User: My starting design is an 86-residue minibinder against a head-tail joining protein from a viral metagenome.

Target: MSYNSLLIELCDLVQVTETKWGDRTETTTAGVPCRFVWKQRIVRNMQGEEQMSVGRVFFKTGVTIKATTKILFDGERFAVLQIRKPADSTARHHIEVDIA

Binder: SAEEEAVAATKREIIAAYIEEARLLLQLVRDPAGARNPARRLPRSLRSSSRAQRRERIRQLFAVAAEGLGSPESREVASVLDGMLQ

Predicted starting complex, target first:
Amino acid sequence: MSYNSLLIELCDLVQVTETKWGDRTETTTAGVPCRFVWKQRIVRNMQGEEQMSVGRVFFKTGVTIKATTKILFDGERFAVLQIRKPADSTARHHIEVDIA
Amino acid sequence: SAEEEAVAATKREIIAAYIEEARLLLQLVRDPAGARNPARRLPRSLRSSSRAQRRERIRQLFAVAAEGLGSPESREVASVLDGMLQ
Repeated sequence: MSYNSLLIELCDLVQVTETKWGDRTETTTAGVPCRFVWKQRIVRNMQGEEQMSVGRVFFKTGVTIKATTKILFDGERFAVLQIRKPADSTARHHIEVDIA
Repeated sequence: SAEEEAVAATKREIIAAYIEEARLLLQLVRDPAGARNPARRLPRSLRSSSRAQRRERIRQLFAVAAEGLGSPESREVASVLDGMLQ
């Protein structure tokens, strides 16, 4: 079974860009294959602080996830706490995102 | 290799989460009036889902888990879900 066939859920990804004037631009990519694992964990966020994650989302390699990305699923908007891209020395395999 | 082990561990984590979701949904199917705690551990749309929607989701989760597991894990999932759906 390939990893990608295990991603049976769909979410929307919102890329948020803020200008130096404080304006926000949001661009949404709909229907992104993923899988949510709803298990609470303490994770280290992008600022290096420990924070409670409500779950982890798994994506295919090549999906764009940034610290400012919001994940929309089931009528709820989640913030990105941490991004992991497991790989060996030659290739990235998938993306894991801890959310809150 | 370390990459292969990390990928295998990730697949097992995803599959285990599917089995747990199926187990929680089955508790709600079997005892909808008494299932307060299992409902809190489900996605919001599944907390308010119908009995028929929950049974179809269980079937979907079983199919994915059985295909994703190797021979020993596939047998365990099939046995658990077969017992749950009797």

How does it sit?

Reply: Every structure and outcome here is a computer prediction, with binding judged from a modelled interface and never measured. The binder's first helix lies across the target's Tyr3, Leu6, Arg35, Val37 and Phe58, with its beginning near Asp88 and His93. Helix 3 hydrogen-bonds to target Asp74, while helix 4 meets target Met1, Leu6, Ile8 and Glu9. Each mutant is compared with its parent, the best design up to that point.

User: Binder Ala17 touches target Val37 and makes a backbone hydrogen bond to Arg35; binder Arg57 forms a salt bridge with target Glu9. Categorise A17L with R57H: affinity-enhancing, affinity-reducing or affinity-neutral.

Reply: Predicted affinity-reducing. No reliable pose emerges. Leucine may crowd a tight spot, or the shorter, mostly uncharged histidine may lose the salt bridge.

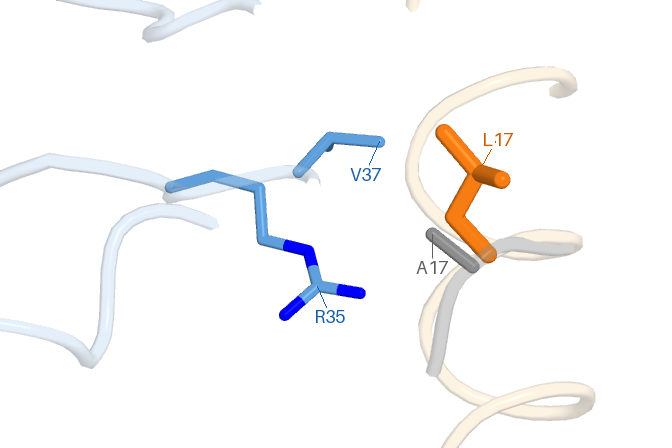
A17L beside target Arg35 and Val37, with the old side chain gray, the new one orange and target residues blue. Each close-up shows one of several predicted models, with close polar atoms joined by dashes; the text follows the consensus of the predictions, so the two can differ.

User: Binder Tyr18 lies against target Leu6, Ile8 and Arg35 and hydrogen-bonds to Leu6's backbone; binder Glu21 pairs with that arginine. With Y18L and E21L, is binding up, down or flat?

Reply: Down, in the prediction. The binder's placement is uncertain, but leucine can supply neither polar interaction, which may explain the loss.

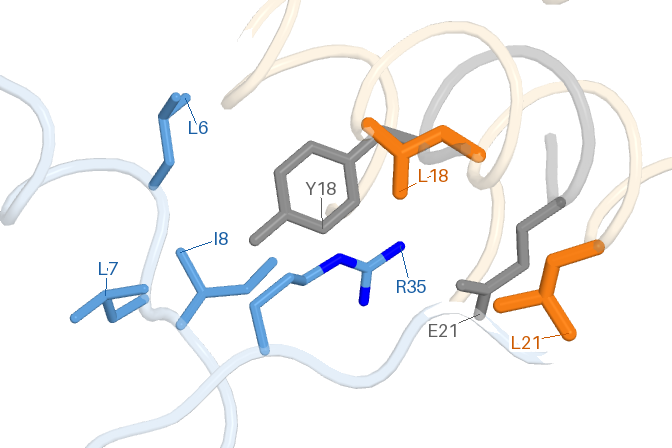
Y18L and E21L with target Leu6, Leu7, Ile8 and Arg35.

User: The binder's Arg41, in helix 2, has no consistent target contact. Is R41Q stronger or weaker than the parent?

Reply: Neither, it is predicted to be about on par, so the parent stays. The pose is unresolved, though little change seems reasonable for a peripheral residue.

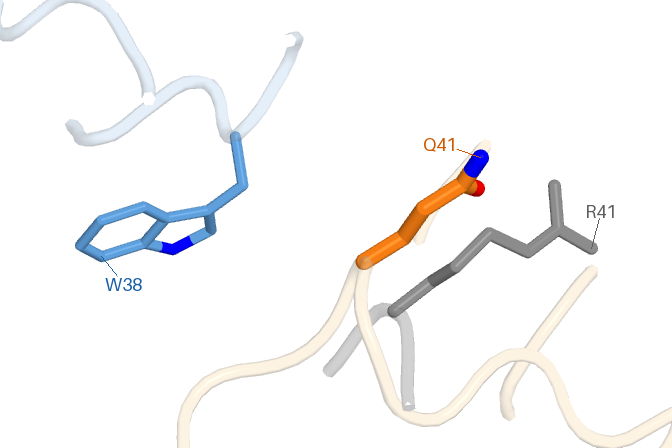
Binder replacement R41Q near target Trp38.

User: Binder Ile14 nestles among target Tyr3, Leu6, Arg35 and Phe58. Does I14G enhance affinity, reduce it or leave it alone?

Reply: It reduces predicted affinity and leaves no dependable pose. Glycine probably empties a hydrophobic contact and may also loosen helix 1.

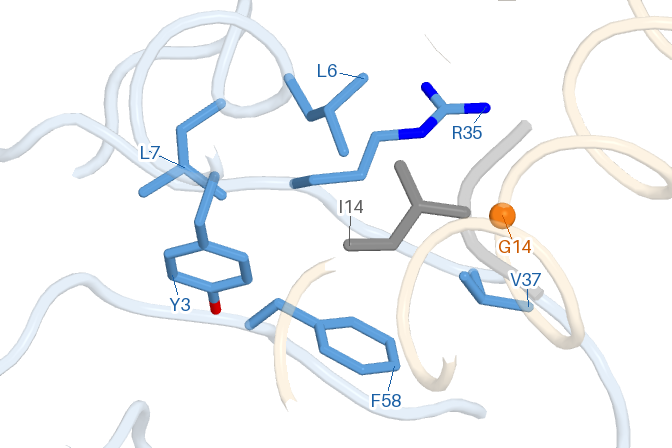
I14G among target Tyr3, Leu6, Arg35, Val37 and Phe58.

User: A17P replaces the binder alanine beside target Val37, and Q60R replaces a helix 4 glutamine resting on target Ile8. Up, down or flat?

Reply: Computed binding goes down, and the new contacts are uncertain. Proline could disrupt the first helix, but its effect cannot be separated from the arginine's.

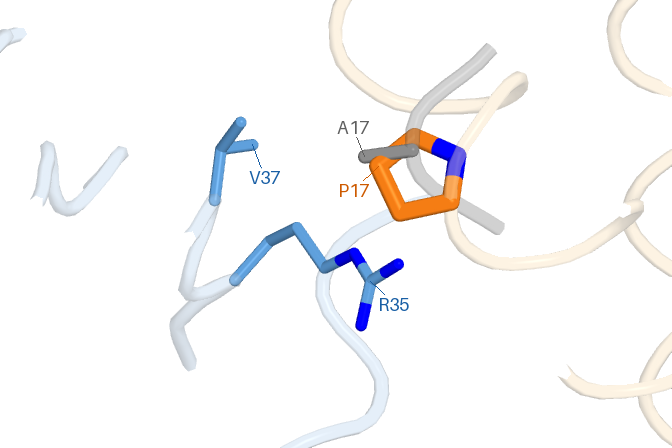
A17P beside target Arg35 and Val37.

User: Binder Glu3 touches target Asp88, while binder Arg51 in helix 4 has no regular partner on the target. Is E3L with R51P stronger or weaker?

Reply: Predicted stronger, and this becomes the parent. Leu3 spreads over the target loop of Pro86, Ala87 and Asp88; Pro51 makes no lasting contact. Exchanging an acid near another acid for nonpolar packing plausibly helps, although neither replacement is tested alone.

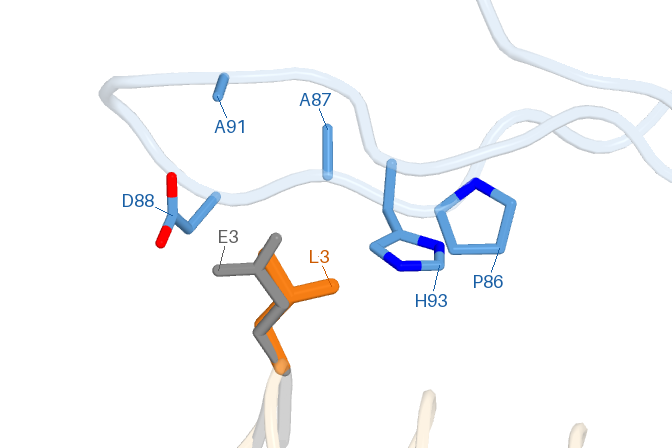
E3L with target Pro86, Ala87, Asp88, Ala91 and His93.

User: Binder Lys11 now hydrogen-bonds to target Met1's backbone. It and binder Ile14 touch target Tyr3 and Leu6, with Ile14 also reaching Phe58. Binder Arg41 grazes target Trp38. How would you categorise K11N, I14L and R41F together?

Reply: Affinity-reducing, by prediction, with no trustworthy pose. Asparagine may be too short and leucine differently shaped from what the patch accommodates, but any of the three could contribute.

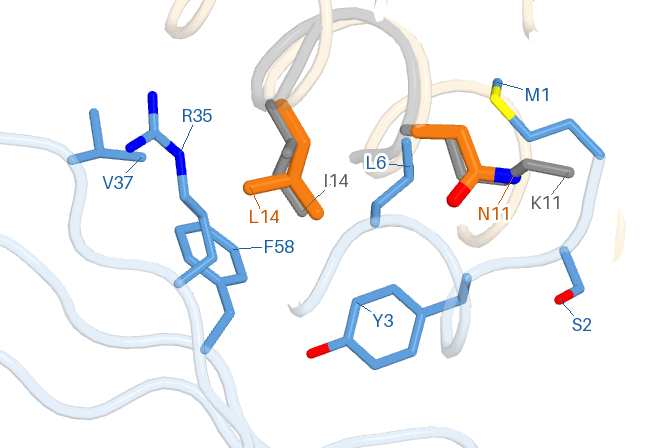
I14L and K11N near target Met1, Tyr3, Leu6 and Phe58.

User: In this parent, binder Thr10 leans on target Phe58 and His94. Does T10S send binding up or down, or leave it flat?

Reply: Up, as modelled, and it is carried forward. Ser10 keeps both contacts and hydrogen-bonds to target His94 and Glu96. Binder Ala6 gains target Pro86, and binder Glu13 gains target Phe58 and a salt bridge to Arg56. Threonine makes those hydrogen bonds in the starting design too, so the benefit may come from the helix settling better without the methyl group.

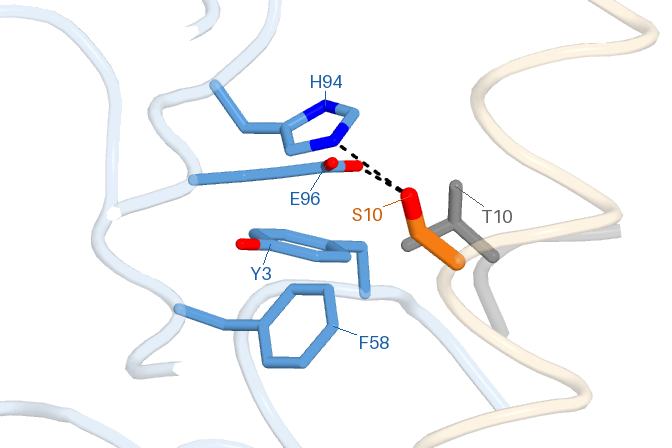
T10S with target Tyr3, Phe58, His94 and Glu96.

User: S10D replaces that hydrogen-bonding serine, and Q60E the glutamine on target Ile8. Is the mutant stronger or weaker?

Reply: Predicted weaker. Asp10 still bonds to target His94 but brings negative charge beside Glu96, and Glu60 only skims Ile8. Binder Arg44 also loses its salt bridge to target Glu76. Repulsion at position 10 is a plausible contributor.

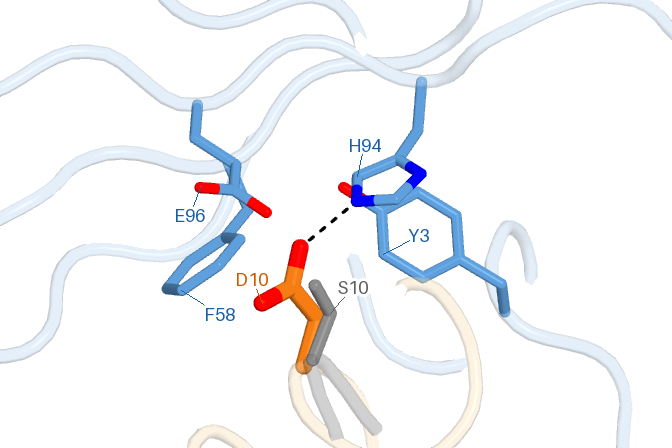
S10D with target Tyr3, Phe58, His94 and Glu96.

User: Binder Arg41 has no stable target contact in the current parent. Is R41Q enhancing, reducing or neutral here?

Reply: Neutral for predicted affinity, so it is not kept. Binder Glu13 picks up target Val37, but Gln41 finds no steady partner, which probably explains why little changes.

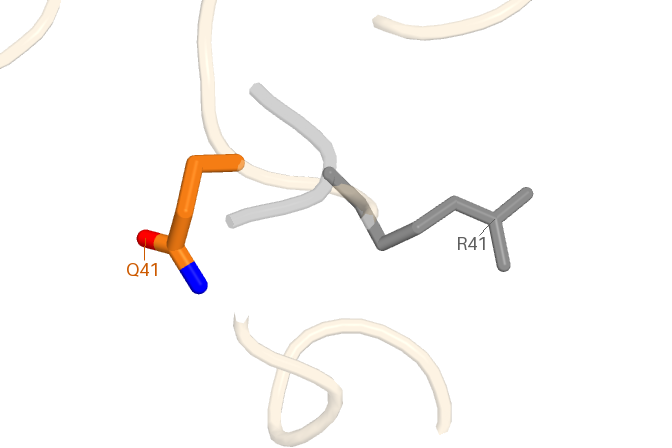
Binder replacement R41Q, with no target residue close enough to draw.

User: Binder Leu61 brushes target Ile8, while binder Val29 and Ala65 make no regular target contact. With V29I, L61I and A65I, is binding up, down or flat?

Reply: Predicted binding is up, and all three join the parent. None of these isoleucines, in helices 1 and 4, consistently touches the target. Binder Glu13 gains target Val37 and binder Tyr18 gains packing against Leu6, while contacts from binder Arg44 to target Trp38 and binder Glu67 to target Met1 disappear. The contacts offer no clear explanation; altered packing within the binder is possible.

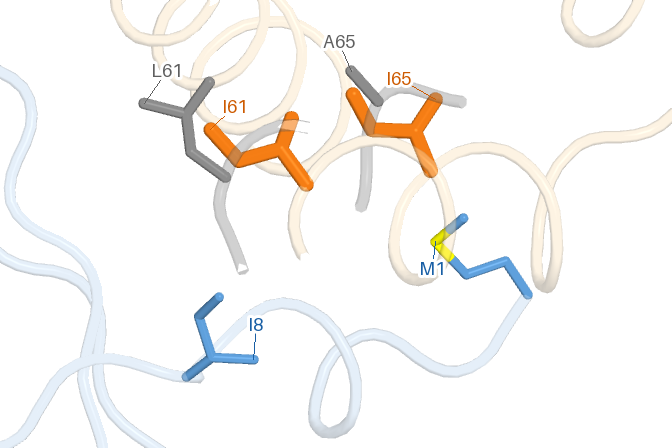
L61I and A65I near target Met1 and Ile8.

User: Binder Ala17 touches target Val37, binder Arg44 has a backbone hydrogen bond to target Asp74, and binder Ile65 has no firm contact. Categorise A17G, R44M and I65L together.

Reply: Computed as affinity-neutral, so the parent stands. Gly17 trades Val37 for a backbone hydrogen bond to target Arg35, Met44 keeps the Asp74 bond, and Leu65 grazes target Met1 and Leu6. A backbone bond probably tolerates different side chains, though opposing effects could be cancelling.

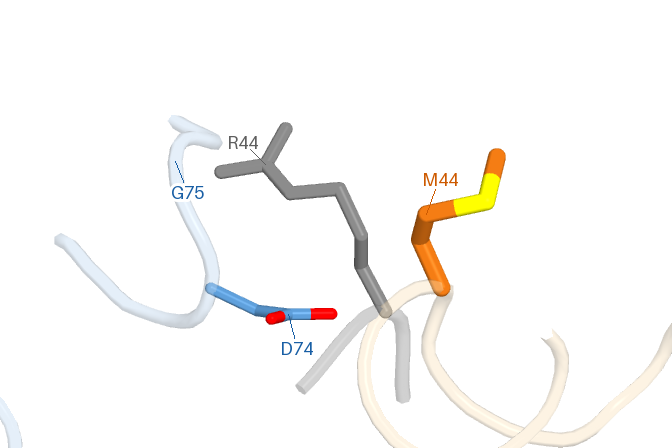
R44M beside target Asp74 and Gly75.

User: Binder Tyr18 bonds to target Leu6's backbone and covers Leu6, Ile8 and Arg35; binder Val64 also meets Leu6 and Ile8. Is Y18L with V64P stronger or weaker?

Reply: Weaker, the prediction says. Leu18 retains only Arg35, Pro64 touches target Ser5 instead, and binder Gln60 leaves Ile8. Uncovering the target's Leu6 and Ile8 probably costs hydrophobic packing, and proline may also distort helix 4.

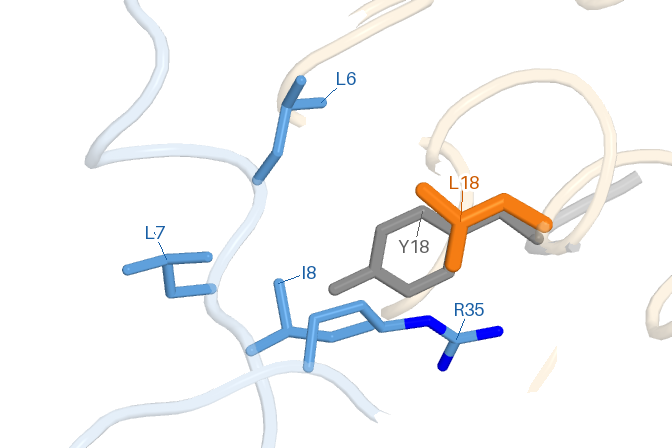
Y18L with target Leu6, Leu7, Ile8 and Arg35.

User: Binder Ile15, in helix 1, rests on target Leu6. Up, down or flat for I15F?

Reply: Far down in predicted binding. Phe15 holds no steady contact, and the binder shifts: its Leu3 leaves target Pro86, Ala87 and Asp88, while its Pro43 moves onto target Ile8 and Glu9. The ring may be too bulky for the original fit.

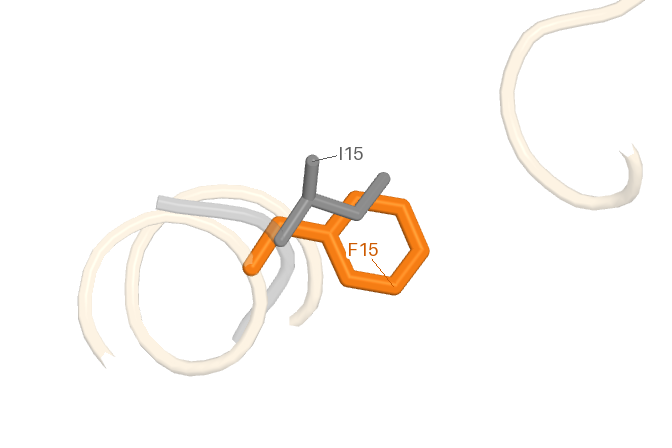
I15F with the old binder laid onto the new pose and no target residue close enough to draw.

User: Neither binder Arg41 nor binder Arg54, in helix 4, consistently meets the target. Is R41Q with R54K stronger or weaker?

Reply: Modelled as stronger, and both are kept. Gln41 just reaches target Trp38, and Lys54 has no regular contact. Binder Pro43 gains target Asp74, while binder Ser10 loses packing against His94 but keeps the hydrogen bond. These small changes do not explain the gain. R41Q alone is neutral in earlier parents, but that does not establish Lys54 as the cause here.

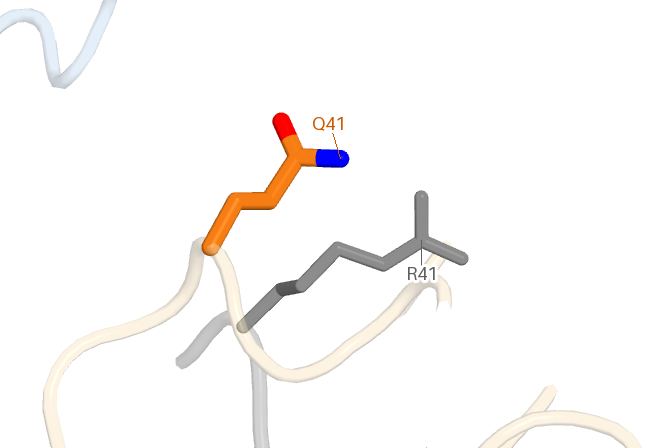
Binder replacement R41Q, with no target residue within drawing range.

User: Binder Leu24 in helix 1 and Leu85 in helix 5 also lack steady target contacts. Which category fits L24I with L85P?

Reply: Predicted affinity-neutral, leaving the parent unchanged. Neither new residue engages the target, and proline so near the chain's end probably has little helix to disrupt.

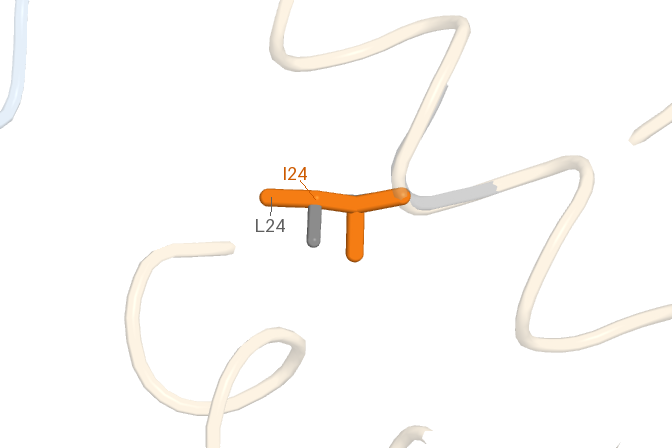
L24I, with no target residue near enough to show.

User: Binder Leu3 covers target Pro86, Ala87 and Asp88; binder Ser10 touches target Phe58 and bonds to His94 and Glu96. L3E with S10T restores their starting residues. Up, down or flat?

Reply: Sharply down, as computed. Glu3 merely brushes target Ala91, Thr10 lacks the Glu96 bond, and binder Ala6 and Lys11 lose their Pro86 contact and Met1 hydrogen bond, respectively. The beginning of helix 1 seems to lose its seating, consistent with the earlier gains involving these positions.

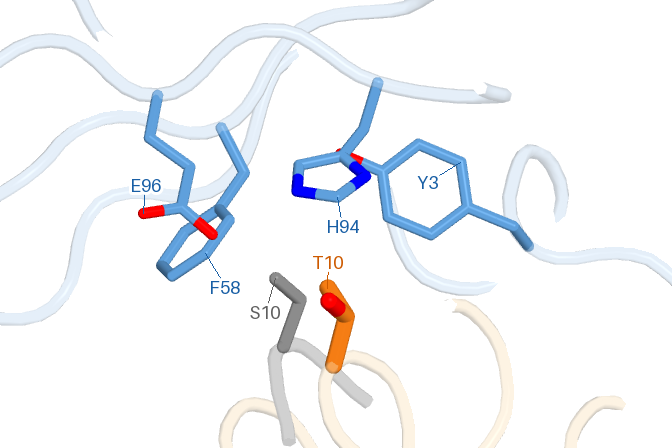
S10T with target Tyr3, Phe58, His94 and Glu96.

User: Binder Arg57 forms a salt bridge with target Glu9 but lies near the similarly charged target Arg35. Is R57Y stronger or weaker?

Reply: Predicted much weaker. Tyr57 settles on target Leu6 and Ile8, and the binder moves, pulling its Leu3 off the Pro86 loop. The salt bridge probably helps position the binder, whereas tyrosine may draw it toward the hydrophobic patch.

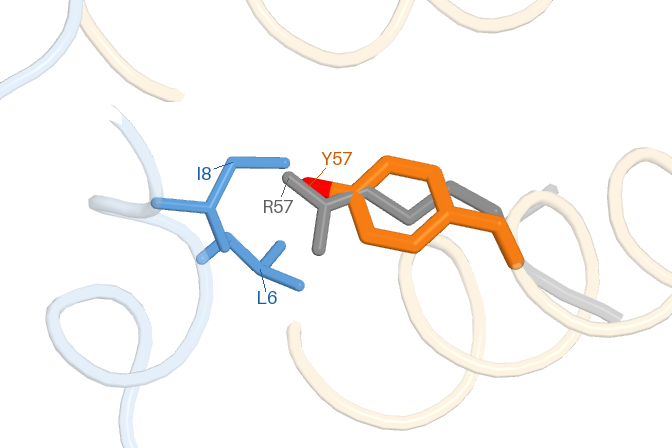
R57Y near target Leu6 and Ile8, with the old binder laid onto the new pose.

User: Which design comes out best overall?

Reply: The one carrying E3L, T10S, V29I, R41Q, R51P, R54K, L61I and A65I. It is predicted to bind far better than the start, with a confidently modelled interface.

Its sequence: SALEEAVAASKREIIAAYIEEARLLLQLIRDPAGARNPARQLPRSLRSSSPAQKRERIRQIFAVIAEGLGSPESREVASVLDGMLQ

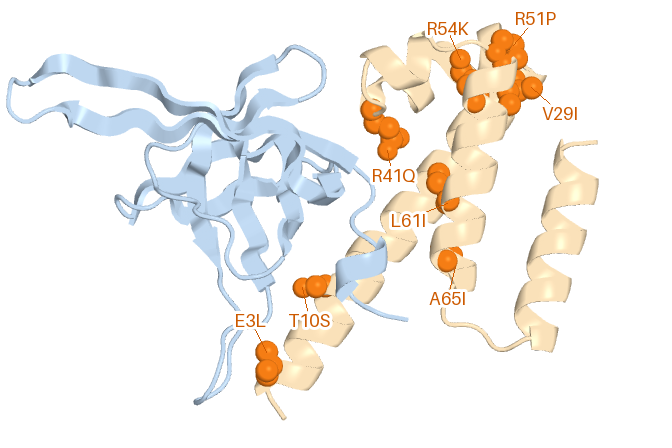
The final complex, with the target pale blue, the binder pale orange and side chains that differ from the start as orange spheres.

User: What does this target want from a binder?

Reply: The predictions favor a closely fitted first helix. Leucine at binder position 3 covers the target's Pro86 loop, and a small, neutral serine at 10 bonds to target His94 and Glu96. Binder Ile14, Ile15 and Tyr18, supported by Val64, cover the hydrophobic surface formed by target Tyr3, Leu6, Ile8 and Phe58, with tyrosine adding a hydrogen bond. Position 17 appears to suit a small residue.

Around that core, the favored design pairs binder Glu13 with target Arg41 and Arg56, binder Glu21 with target Arg35, and binder Arg57 with target Glu9. Binder Lys11 bonds to target Met1, and binder positions 44 and 45 to target Asp74.

The clearest things to avoid are removing the side chain at 14, placing a bulky ring at 15 and trading the charge at 57 for tyrosine. Combined replacements also argue, less directly, against acids at 3 and 10, leucine at 17 or 18, and proline at 17 or 64, within the contacting helices.